Designing a nanobody against a bacterial ribosomal subunit interface protein

How does a binder grip a β-strand that mixes greasy, aromatic and charged side chains? This site on a bacterial ribosomal subunit interface protein presents backbone groups that need hydrogen-bond partners, tyrosines flanked by lysines, and several acidic residues nearby.

Target sequence: MKIVYYLKNLKNLPQGVVDFIKRKSKKLEKIEEKEGEGILEIELRKDKETKEKSGIYKVKVIFDTPKRTANIIWGFGKNFYQAINDAFKKLYRSLRR

Starting nanobody: QVQLVESGGGLVQAGDSLRLSCAASGRTSSIDVMAWFRQAPGKEREFVAAIIWRARSTYYADSVRGRFTISKDNAKNTVNLRMNSLKSEDTAIYYCAADDRDVVILLSDPSSYNYWGQGTQVTVSS

This is the structural model for those sequences.
Amino acid sequence: MKIVYYLKNLKNLPQGVVDFIKRKSKKLEKIEEKEGEGILEIELRKDKETKEKSGIYKVKVIFDTPKRTANIIWGFGKNFYQAINDAFKKLYRSLRR
Amino acid sequence: QVQLVESGGGLVQAGDSLRLSCAASGRTSSIDVMAWFRQAPGKEREFVAAIIWRARSTYYADSVRGRFTISKDNAKNTVNLRMNSLKSEDTAIYYCAADDRDVVILLSDPSSYNYWGQGTQVTVSS
């Protein structure tokens, strides 16, 4: 499985965030066994429109295989870990259906 | 090996449109990502746009969003960059880049790409 990152309004991709995404994506490997090699697209952004210090962290997730049409999933949170959790929870729910 | 050849550069006036093409040849069946970068004199190479080959998802630098469109040609191993509403700040050498092997790719980082074209010059005059 290839993981592709895009950063918006961020200078760097922290290794801890990468490691967390890799752990969250592990269950996708079972889908790849059935559907072929997948591509996981991750966009990490912090919304500039939020002026409060808490901010809104957003993570876009797209999982594509040769056998399915990818849906765009957005996760949100007060930090990237919460946003990633939200995105992957929604992704796995969508893949069961 | 993959070879990339850019074309379509030239001299245009501010407000004009221009279309760049990047033709890929060689072992192209494994290409996952293609991107455009640009480099102005005295500046570092900067990300312009990328397309995920299979999913056709597109990504743009903020400086070009809404003006530039990246697309792929279904009949060919070719990626296009349509550039509208050109500004003098768009003056640069435009490079096509591709990646075919990495497990982890940061789209905006030139070091993520292992194949590069020789570039095509775009000059925007007032």
């Amino acid at each position: 499985m290839k993981i592709v990152y895009y950063l918006k309004n961020l200078k760097n991709l922290p290794q801890g965030v990468v490691d967390f995404i890799k752990r969250k994506s592990k269950k996708l490997e079972k889908i790849e066994e059935k559907e072929g090699e997948g591509i996981l697209e991750i966009e990490l952004r912090k919304d500039k429109e939020t002026k409060e210090k808490s901010g809104i962290y957003k993570v876009k997730v797209i999982f594509d295989t040769p056998k399915r049409t990818a849906n765009i999933i957005w996760g949100f949170g007060k930090n990237f870990y919460q946003a990633i959790n939200d995105a992957f929870k929604k992704l796995y729910r969508s893949l069961r259906r | 090996q993959v070879q990339l050849v850019e074309s379509g550069g030239g001299l245009v006036q501010a407000g004009d449109s221009l279309r760049l093409s990047c033709a890929a040849s060689g072992r192209t069946s494994s290409i996952d990502v293609m991107a455009w970068f640009r480099q102005a004199p005295g500046k570092e190479r900067e990300f312009v746009a990328a397309i995920i080959w299979r999913a056709r998802s597109t990504y743009y630098a903020d400086s070009v969003r809404g003006r530039f469109t990246i697309s792929k040609d279904n009949a060919k191993n070719t990626v296009n960059l349509r550039m509208n509403s050109l500004k003098s700040e768009d003056t640069a050498i435009y490079y096509c880049a591709a990646d075919d092997r990495d497990v982890v790719i940061l789209l905006s980082d030139p070091s993520s790409y292992n194949y590069w074209g020789q570039g095509t010059q775009v000059t925007v005059s007032s």

Numbering is sequential along each chain and follows no antibody scheme. The binder's CDR3 loop pairs with the target strand at Ile3 and Tyr5, while CDR2 lies against target Ile39 and Glu41. All structures here are predicted, and every effect on binding is a computed judgment of the interface, not a measurement. Each trial compares a swap with the reference, the best design so far.

Trial 1. Problem: Binder Val103, in CDR3, shares a backbone hydrogen bond with target Ile3. What does V103E do? Solution: The swap is predicted to be neutral and is not kept. Glutamate makes the same bond, which needs no particular side chain.

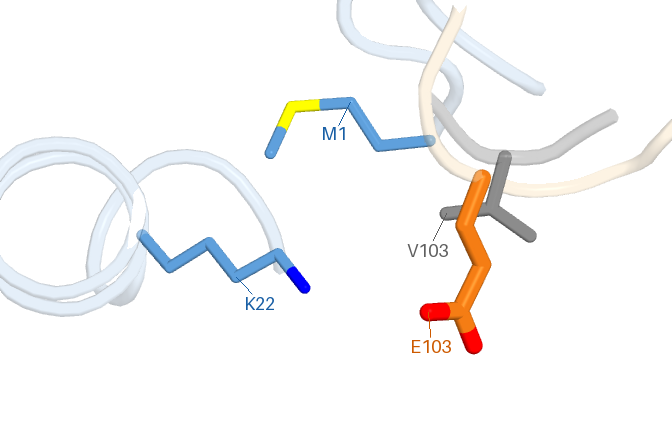
V103E near target Met1 and Lys22, with the old side chain gray, the new one orange and target residues blue. Only one of the repeated predictions is pictured each time, with dashes for its possible hydrogen bonds; the text counts only contacts that most of the models share.

Trial 2. Problem: In CDR2, binder Tyr59 rests against target Tyr6 and hydrogen-bonds to target Glu41. How does Y59N fare? Solution: It is expected to reduce affinity sharply and is discarded. Asparagine only grazes these partners, probably being too short, and binder Arg54 loses its contacts with target Asp64 and Pro66.

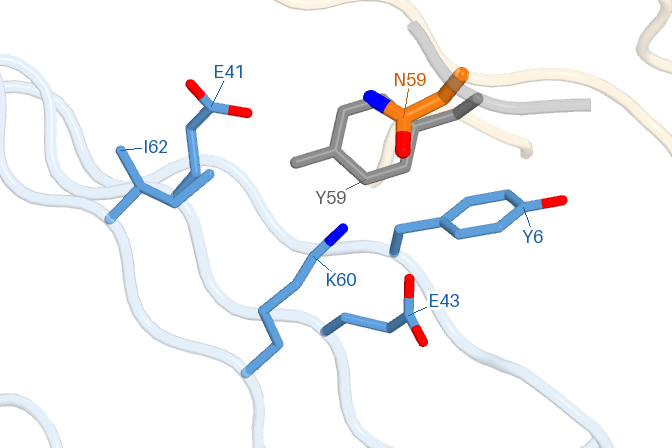
Y59N with target Tyr6, Glu41, Glu43, Lys60 and Ile62.

Trial 3. Problem: Binder Arg54, in CDR2, touches target Ile39 and Pro66, hydrogen-bonds to the target's Glu37 backbone and forms a salt bridge with its Asp64. What follows from R54P? Solution: The swap is predicted to be deleterious and is dropped. Proline merely leans on Asp64, so losing arginine's reach and charge is the likely cost.

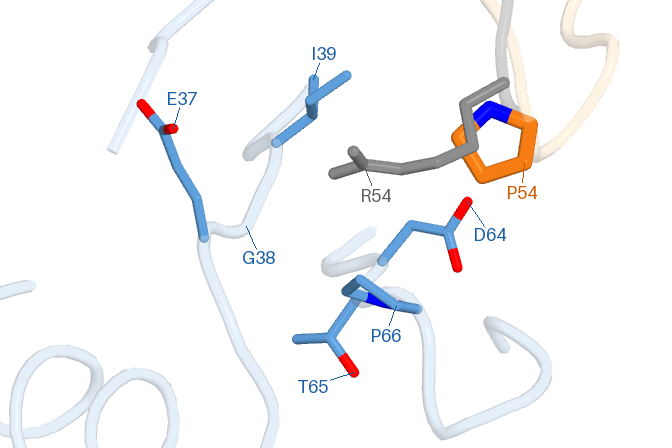
R54P with target Glu37, Ile39, Asp64 and Pro66.

Trial 4. Problem: Binder Arg101, in CDR3, only brushes target Lys2. Does R101S matter? Solution: Predicted affinity is about the same, and the reference stands. Serine's contact is just as faint, suggesting that arginine's side chain adds little here.

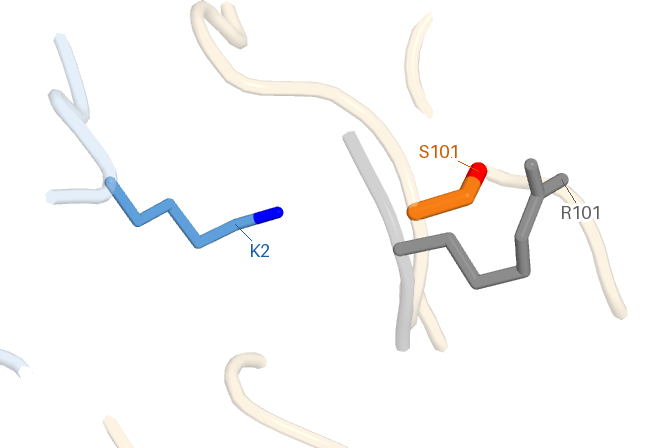
R101S beside target Lys2.

Trial 5. Problem: Binder Leu107, in CDR3, nestles against target Val4 and Tyr6 and pairs its backbone with target Tyr5. What happens with L107W? Solution: It is predicted to be strongly deleterious and is rejected. The variant cannot be placed reliably on the target, so its contacts are unknown. Tryptophan may be too bulky for this spot.

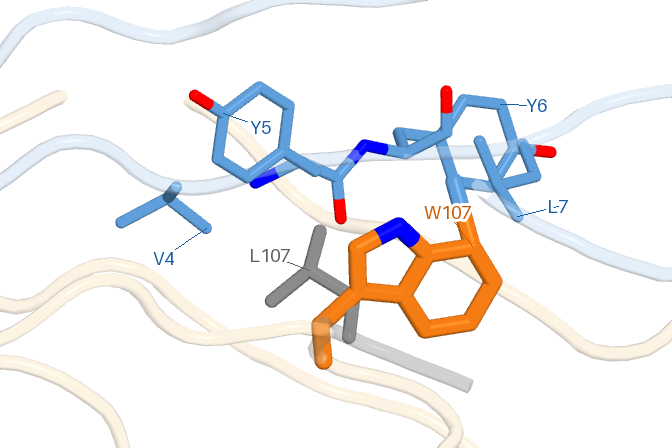
L107W with target Val4, Tyr5, Tyr6 and Leu7.

Trial 6. Problem: Binder Val104, in CDR3, lies against target Tyr5. What is the effect of V104E? Solution: It is expected to enhance affinity and joins the reference. Glutamate keeps the Tyr5 contact and reaches Lys22 on a target helix, forming a salt bridge. The charge pair could explain the gain, but so could the removal of valine.

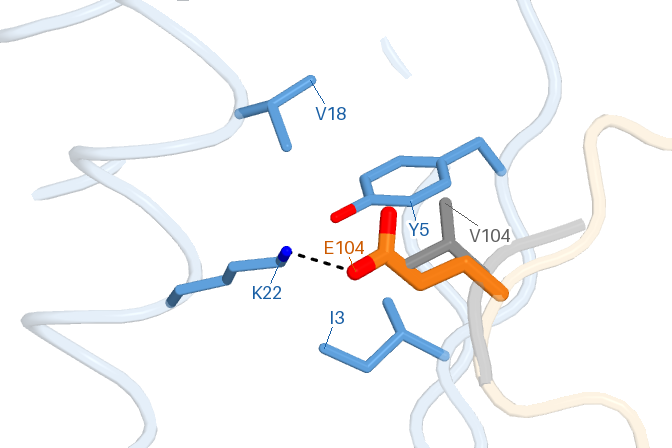
V104E with target Ile3, Tyr5, Val18 and Lys22.

Trial 7. Problem: Binder Val103 still has its backbone bond to target Ile3. How does V103E behave next to binder Glu104? Solution: It is predicted to be neutral and is set aside. The backbones of binder Glu103 and Arg101 now bond to target Lys2, while binder Asp102 nears the like-charged target Glu37. These shifts may offset one another.

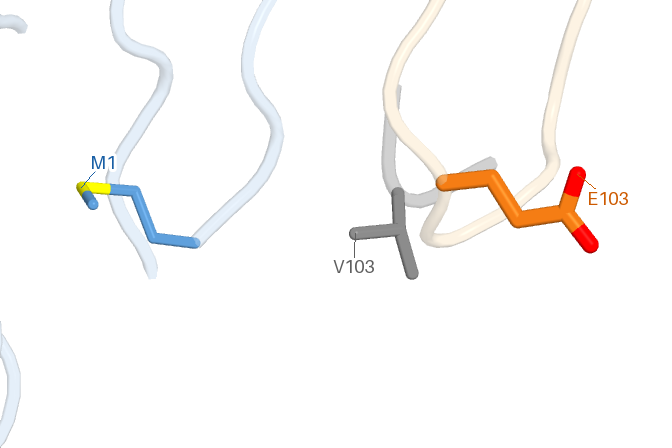
V103E near target Met1.

Trial 8. Problem: Binder Glu104 contacts target Tyr5 and pairs with target Lys22. What does E104G do? Solution: No clear change in affinity is expected, so Glu104 stays. Glycine only skims target Ile3, and binder Val103 moves its backbone bond from Ile3 to target Lys2. The salt bridge therefore looks dispensable.

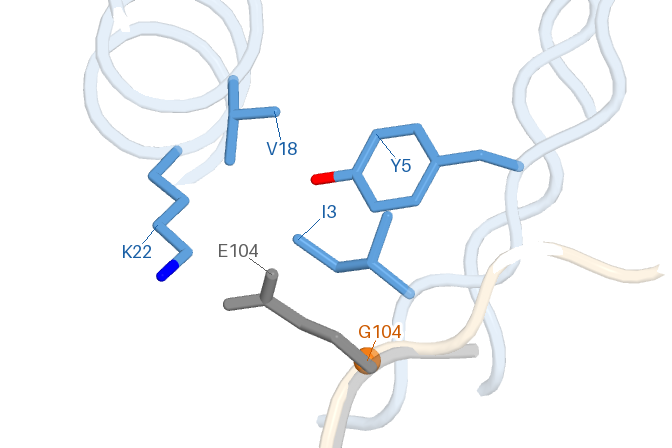
E104G with target Ile3, Tyr5, Val18 and Lys22.

Trial 9. Problem: Binder Ser108, in CDR3, has no consistent contact with the target. What comes of S108Q? Solution: The swap is predicted to be beneficial and is carried forward alongside V104E. Glutamine lies against target Tyr6 and Leu7 and hydrogen-bonds to the Leu7 backbone. Its length probably brings a polar group to a partner beyond serine's reach.

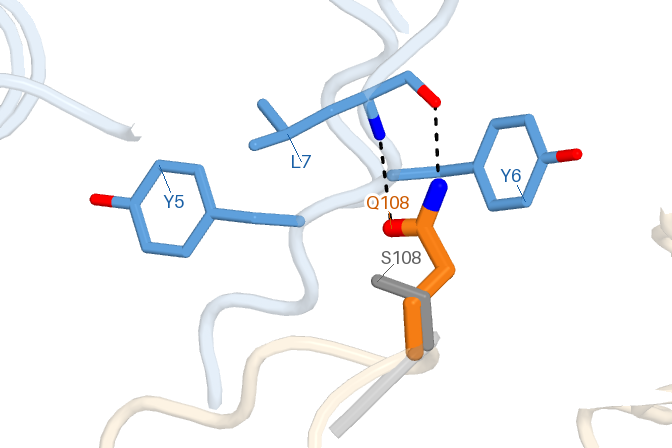
S108Q with target Tyr5, Tyr6 and Leu7.

Trial 10. Problem: In this reference, the backbone of binder Arg101 bonds to target Lys2. How does R101S fare now? Solution: It is predicted to be neutral and is not adopted. Serine keeps that bond and adds another to Lys2, but binder Asp32 loses its salt bridge to the same lysine, possibly an even trade.

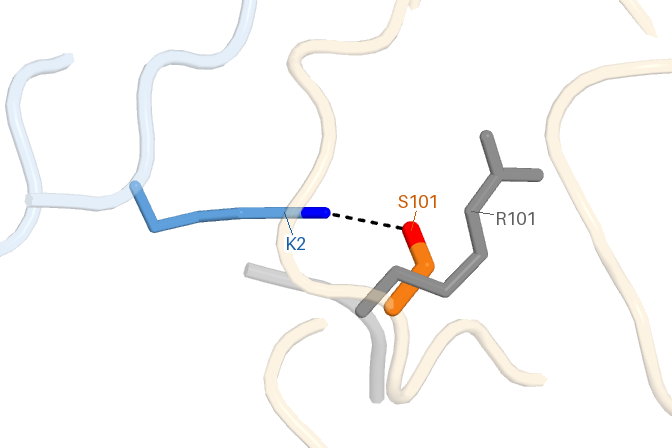
R101S with target Lys2.

Trial 11. Problem: Binder Ile52, in CDR2, touches target Val4, Ile39 and Glu41. What does I52V change? Solution: Affinity is expected to hold steady, and Ile52 remains. The smaller valine loses Val4 but keeps the other two partners, which suggests that the Val4 contact is a minor one.

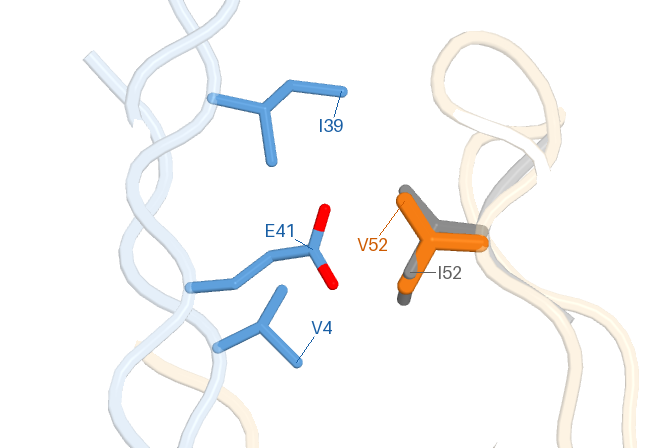
I52V with target Val4, Ile39 and Glu41.

Trial 12. Problem: Binder Val103 now only grazes target Lys2 and Ile3. What does V103E do in this setting? Solution: The prediction is again neutral, leaving the reference intact. Glutamate bonds to Lys2 through its backbone, and its charge seems to find no use.

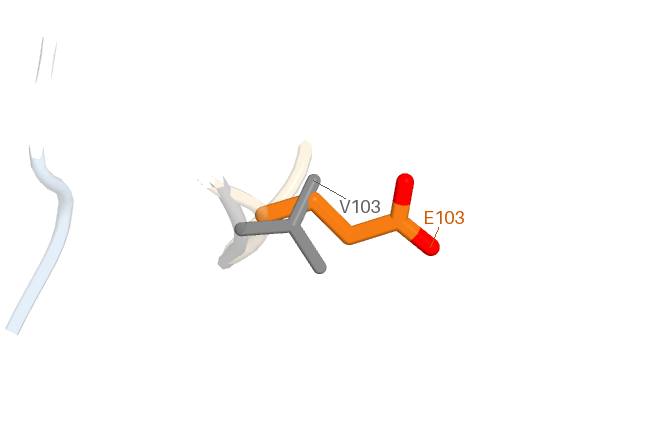
V103E, with no target residue close enough to draw.

Trial 13. Problem: Binder Glu104 still meets target Tyr5 and forms its salt bridge with target Lys22. How does E104A compare? Solution: It is predicted to be neutral, and glutamate is retained. Alanine touches target Ile3 instead. Since glycine and alanine both match glutamate, the earlier gain may owe more to removing the β-branched valine than to adding charge.

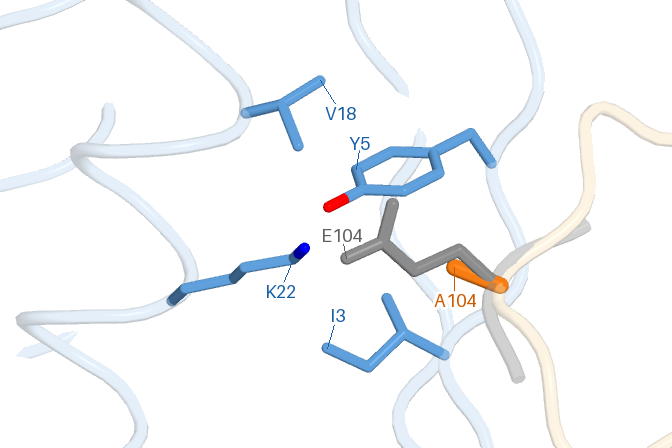
E104A with target Ile3, Tyr5, Val18 and Lys22.

Trial 14. Problem: Binder Val103 has only glancing contact with target Lys2 and Ile3. What about V103I? Solution: Expected affinity hardly moves, so valine stays. Isoleucine is no more engaged, consistent with a side chain that sits outside the interface.

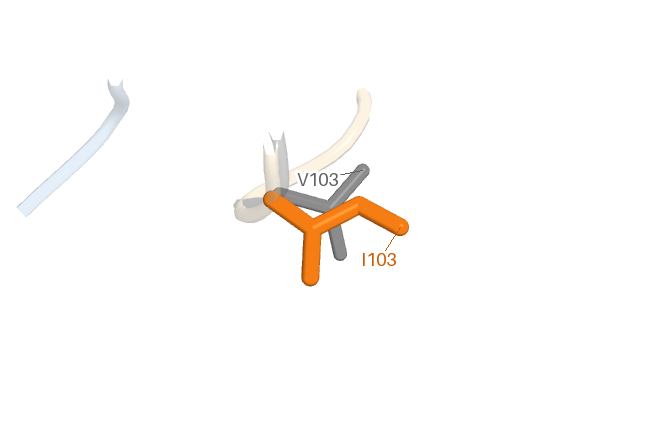
V103I, with no target residue near enough to show.

Trial 15. Problem: Binder Ala55, in CDR2, sits against target Asp64. What results from A55P? Solution: The swap is predicted to be neutral and is left out. Proline keeps Asp64 and adds target Ala70, while binder Arg54 shifts its packing from target Ile39 to Asp64. The loop appears to accommodate the ring without profiting from it.

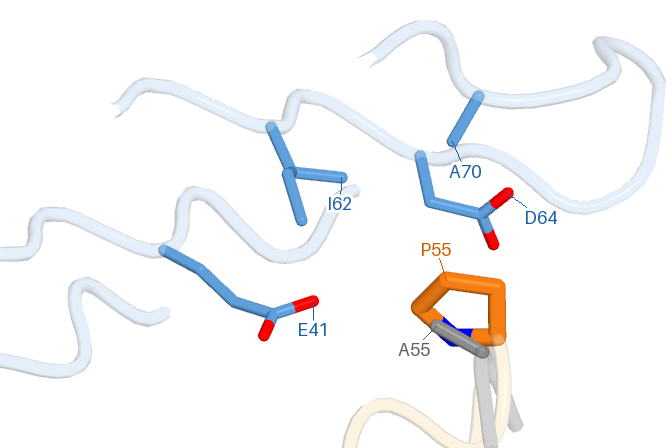
A55P with target Glu41, Ile62, Asp64 and Ala70.

Trial 16. Problem: Binder Arg101 holds target Lys2 through a backbone hydrogen bond. What does R101M do? Solution: It is expected to reduce affinity greatly and is discarded. No trustworthy bound arrangement emerges, so contacts cannot explain the drop. Lost charge alone is an unlikely cause, because serine is tolerated. Perhaps a hydrophobic side chain disturbs the loop.

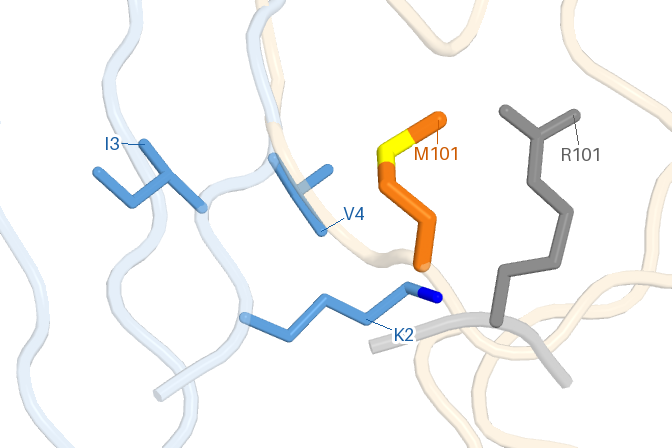
R101M laid onto the reference's pose, with target Lys2, Ile3 and Val4.

Trial 17. Problem: Binder Leu107 contacts target Val4 and Tyr6 and shares a backbone bond with target Tyr5. How does L107F fare? Solution: It is predicted to be deleterious, and leucine stays. Phenylalanine keeps these contacts and also rests on Tyr5. Elsewhere new polar contacts form, but binder Asp32 and Arg54 lose their salt bridges to target Lys2 and Asp64, respectively. A bulky ring may shift the binder, which would also fit the larger penalty for tryptophan.

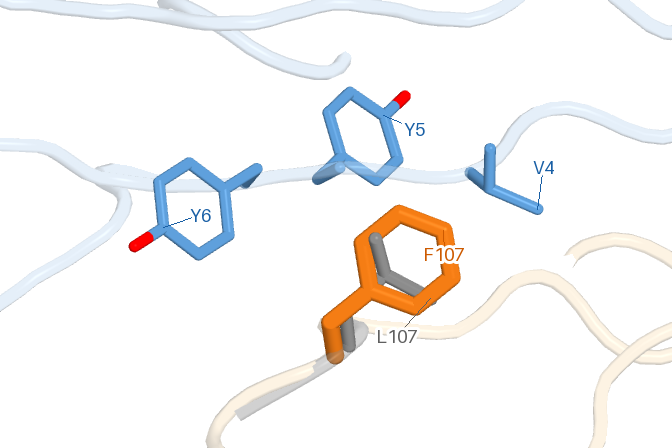
L107F with target Val4, Tyr5 and Tyr6.

Trial 18. Problem: Binder Gln108 touches target Tyr6 and Leu7 and bonds to the latter's backbone. What is the effect of Q108V? Solution: It is expected to reduce affinity and is not kept. Valine retains only the Tyr6 contact. Like serine, it is probably too short to reach Leu7, and its side chain cannot hydrogen-bond.

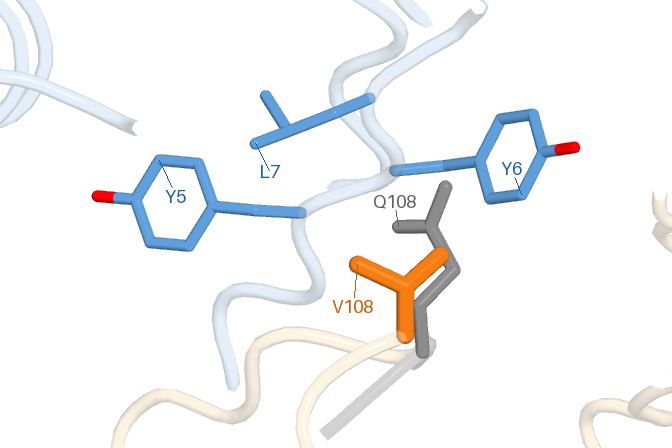
Q108V with target Tyr5, Tyr6 and Leu7.

Trial 19. Problem: Binder Leu106, in CDR3, lies against target Tyr5 and Leu7. What does L106I bring? Solution: It is predicted to be neutral, so the reference is unchanged. Isoleucine keeps both partners and adds target Leu13, suggesting that either isomer covers this hydrophobic patch adequately.

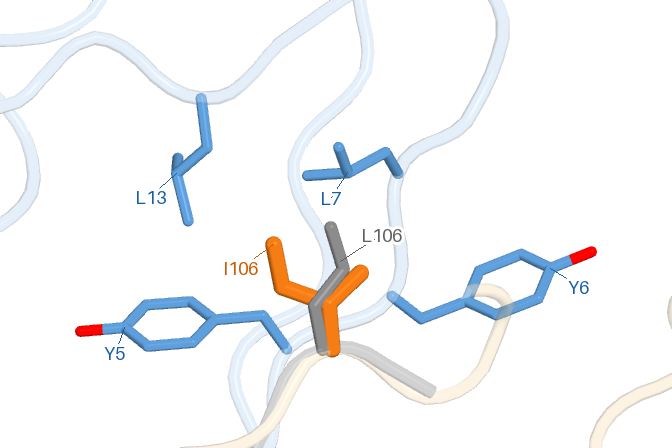
L106I with target Tyr5, Tyr6, Leu7 and Leu13.

The best design overall carries V104E and S108Q, and is predicted to bind far better than the starting nanobody, with a confidently modelled interface.

Final nanobody: QVQLVESGGGLVQAGDSLRLSCAASGRTSSIDVMAWFRQAPGKEREFVAAIIWRARSTYYADSVRGRFTISKDNAKNTVNLRMNSLKSEDTAIYYCAADDRDVEILLQDPSSYNYWGQGTQVTVSS

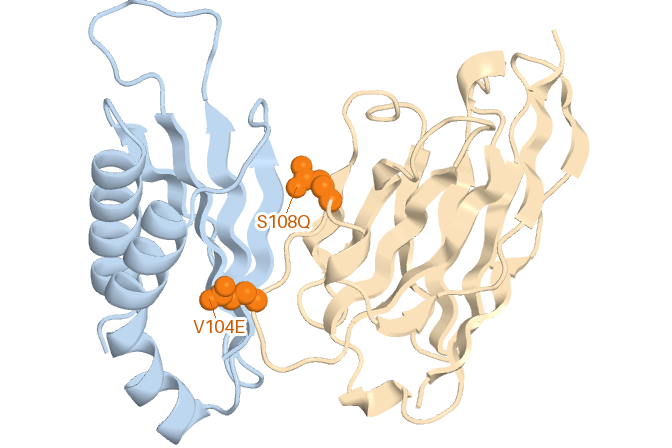
The whole final complex, with the target pale blue, the binder pale orange and the side chains from V104E and S108Q as orange spheres.

What does this target want from a binder? The predictions favor a CDR3 that pairs with the target strand through the backbones of binder Ile105 and Leu107. Along that stretch of the binder, they favor leucine or isoleucine at 106, leucine at 107, and at 108 a long polar side chain, glutamine, that reaches the target's Leu7 backbone. Glutamate is preferred to valine at binder position 104, though glycine and alanine do about as well as glutamate without its salt bridge.

In CDR2, the predictions favor binder Tyr59, whose ring and hydroxyl span target Tyr6 and Glu41, and binder Arg54, whose long, positive side chain meets target Asp64. Binder positions 52, 55 and 103 tolerate the swaps tried but gain nothing from them. The binder changes to avoid, by these predictions, are large aromatic rings at 107, short side chains at 108, asparagine at 59, proline at 54 and methionine at 101.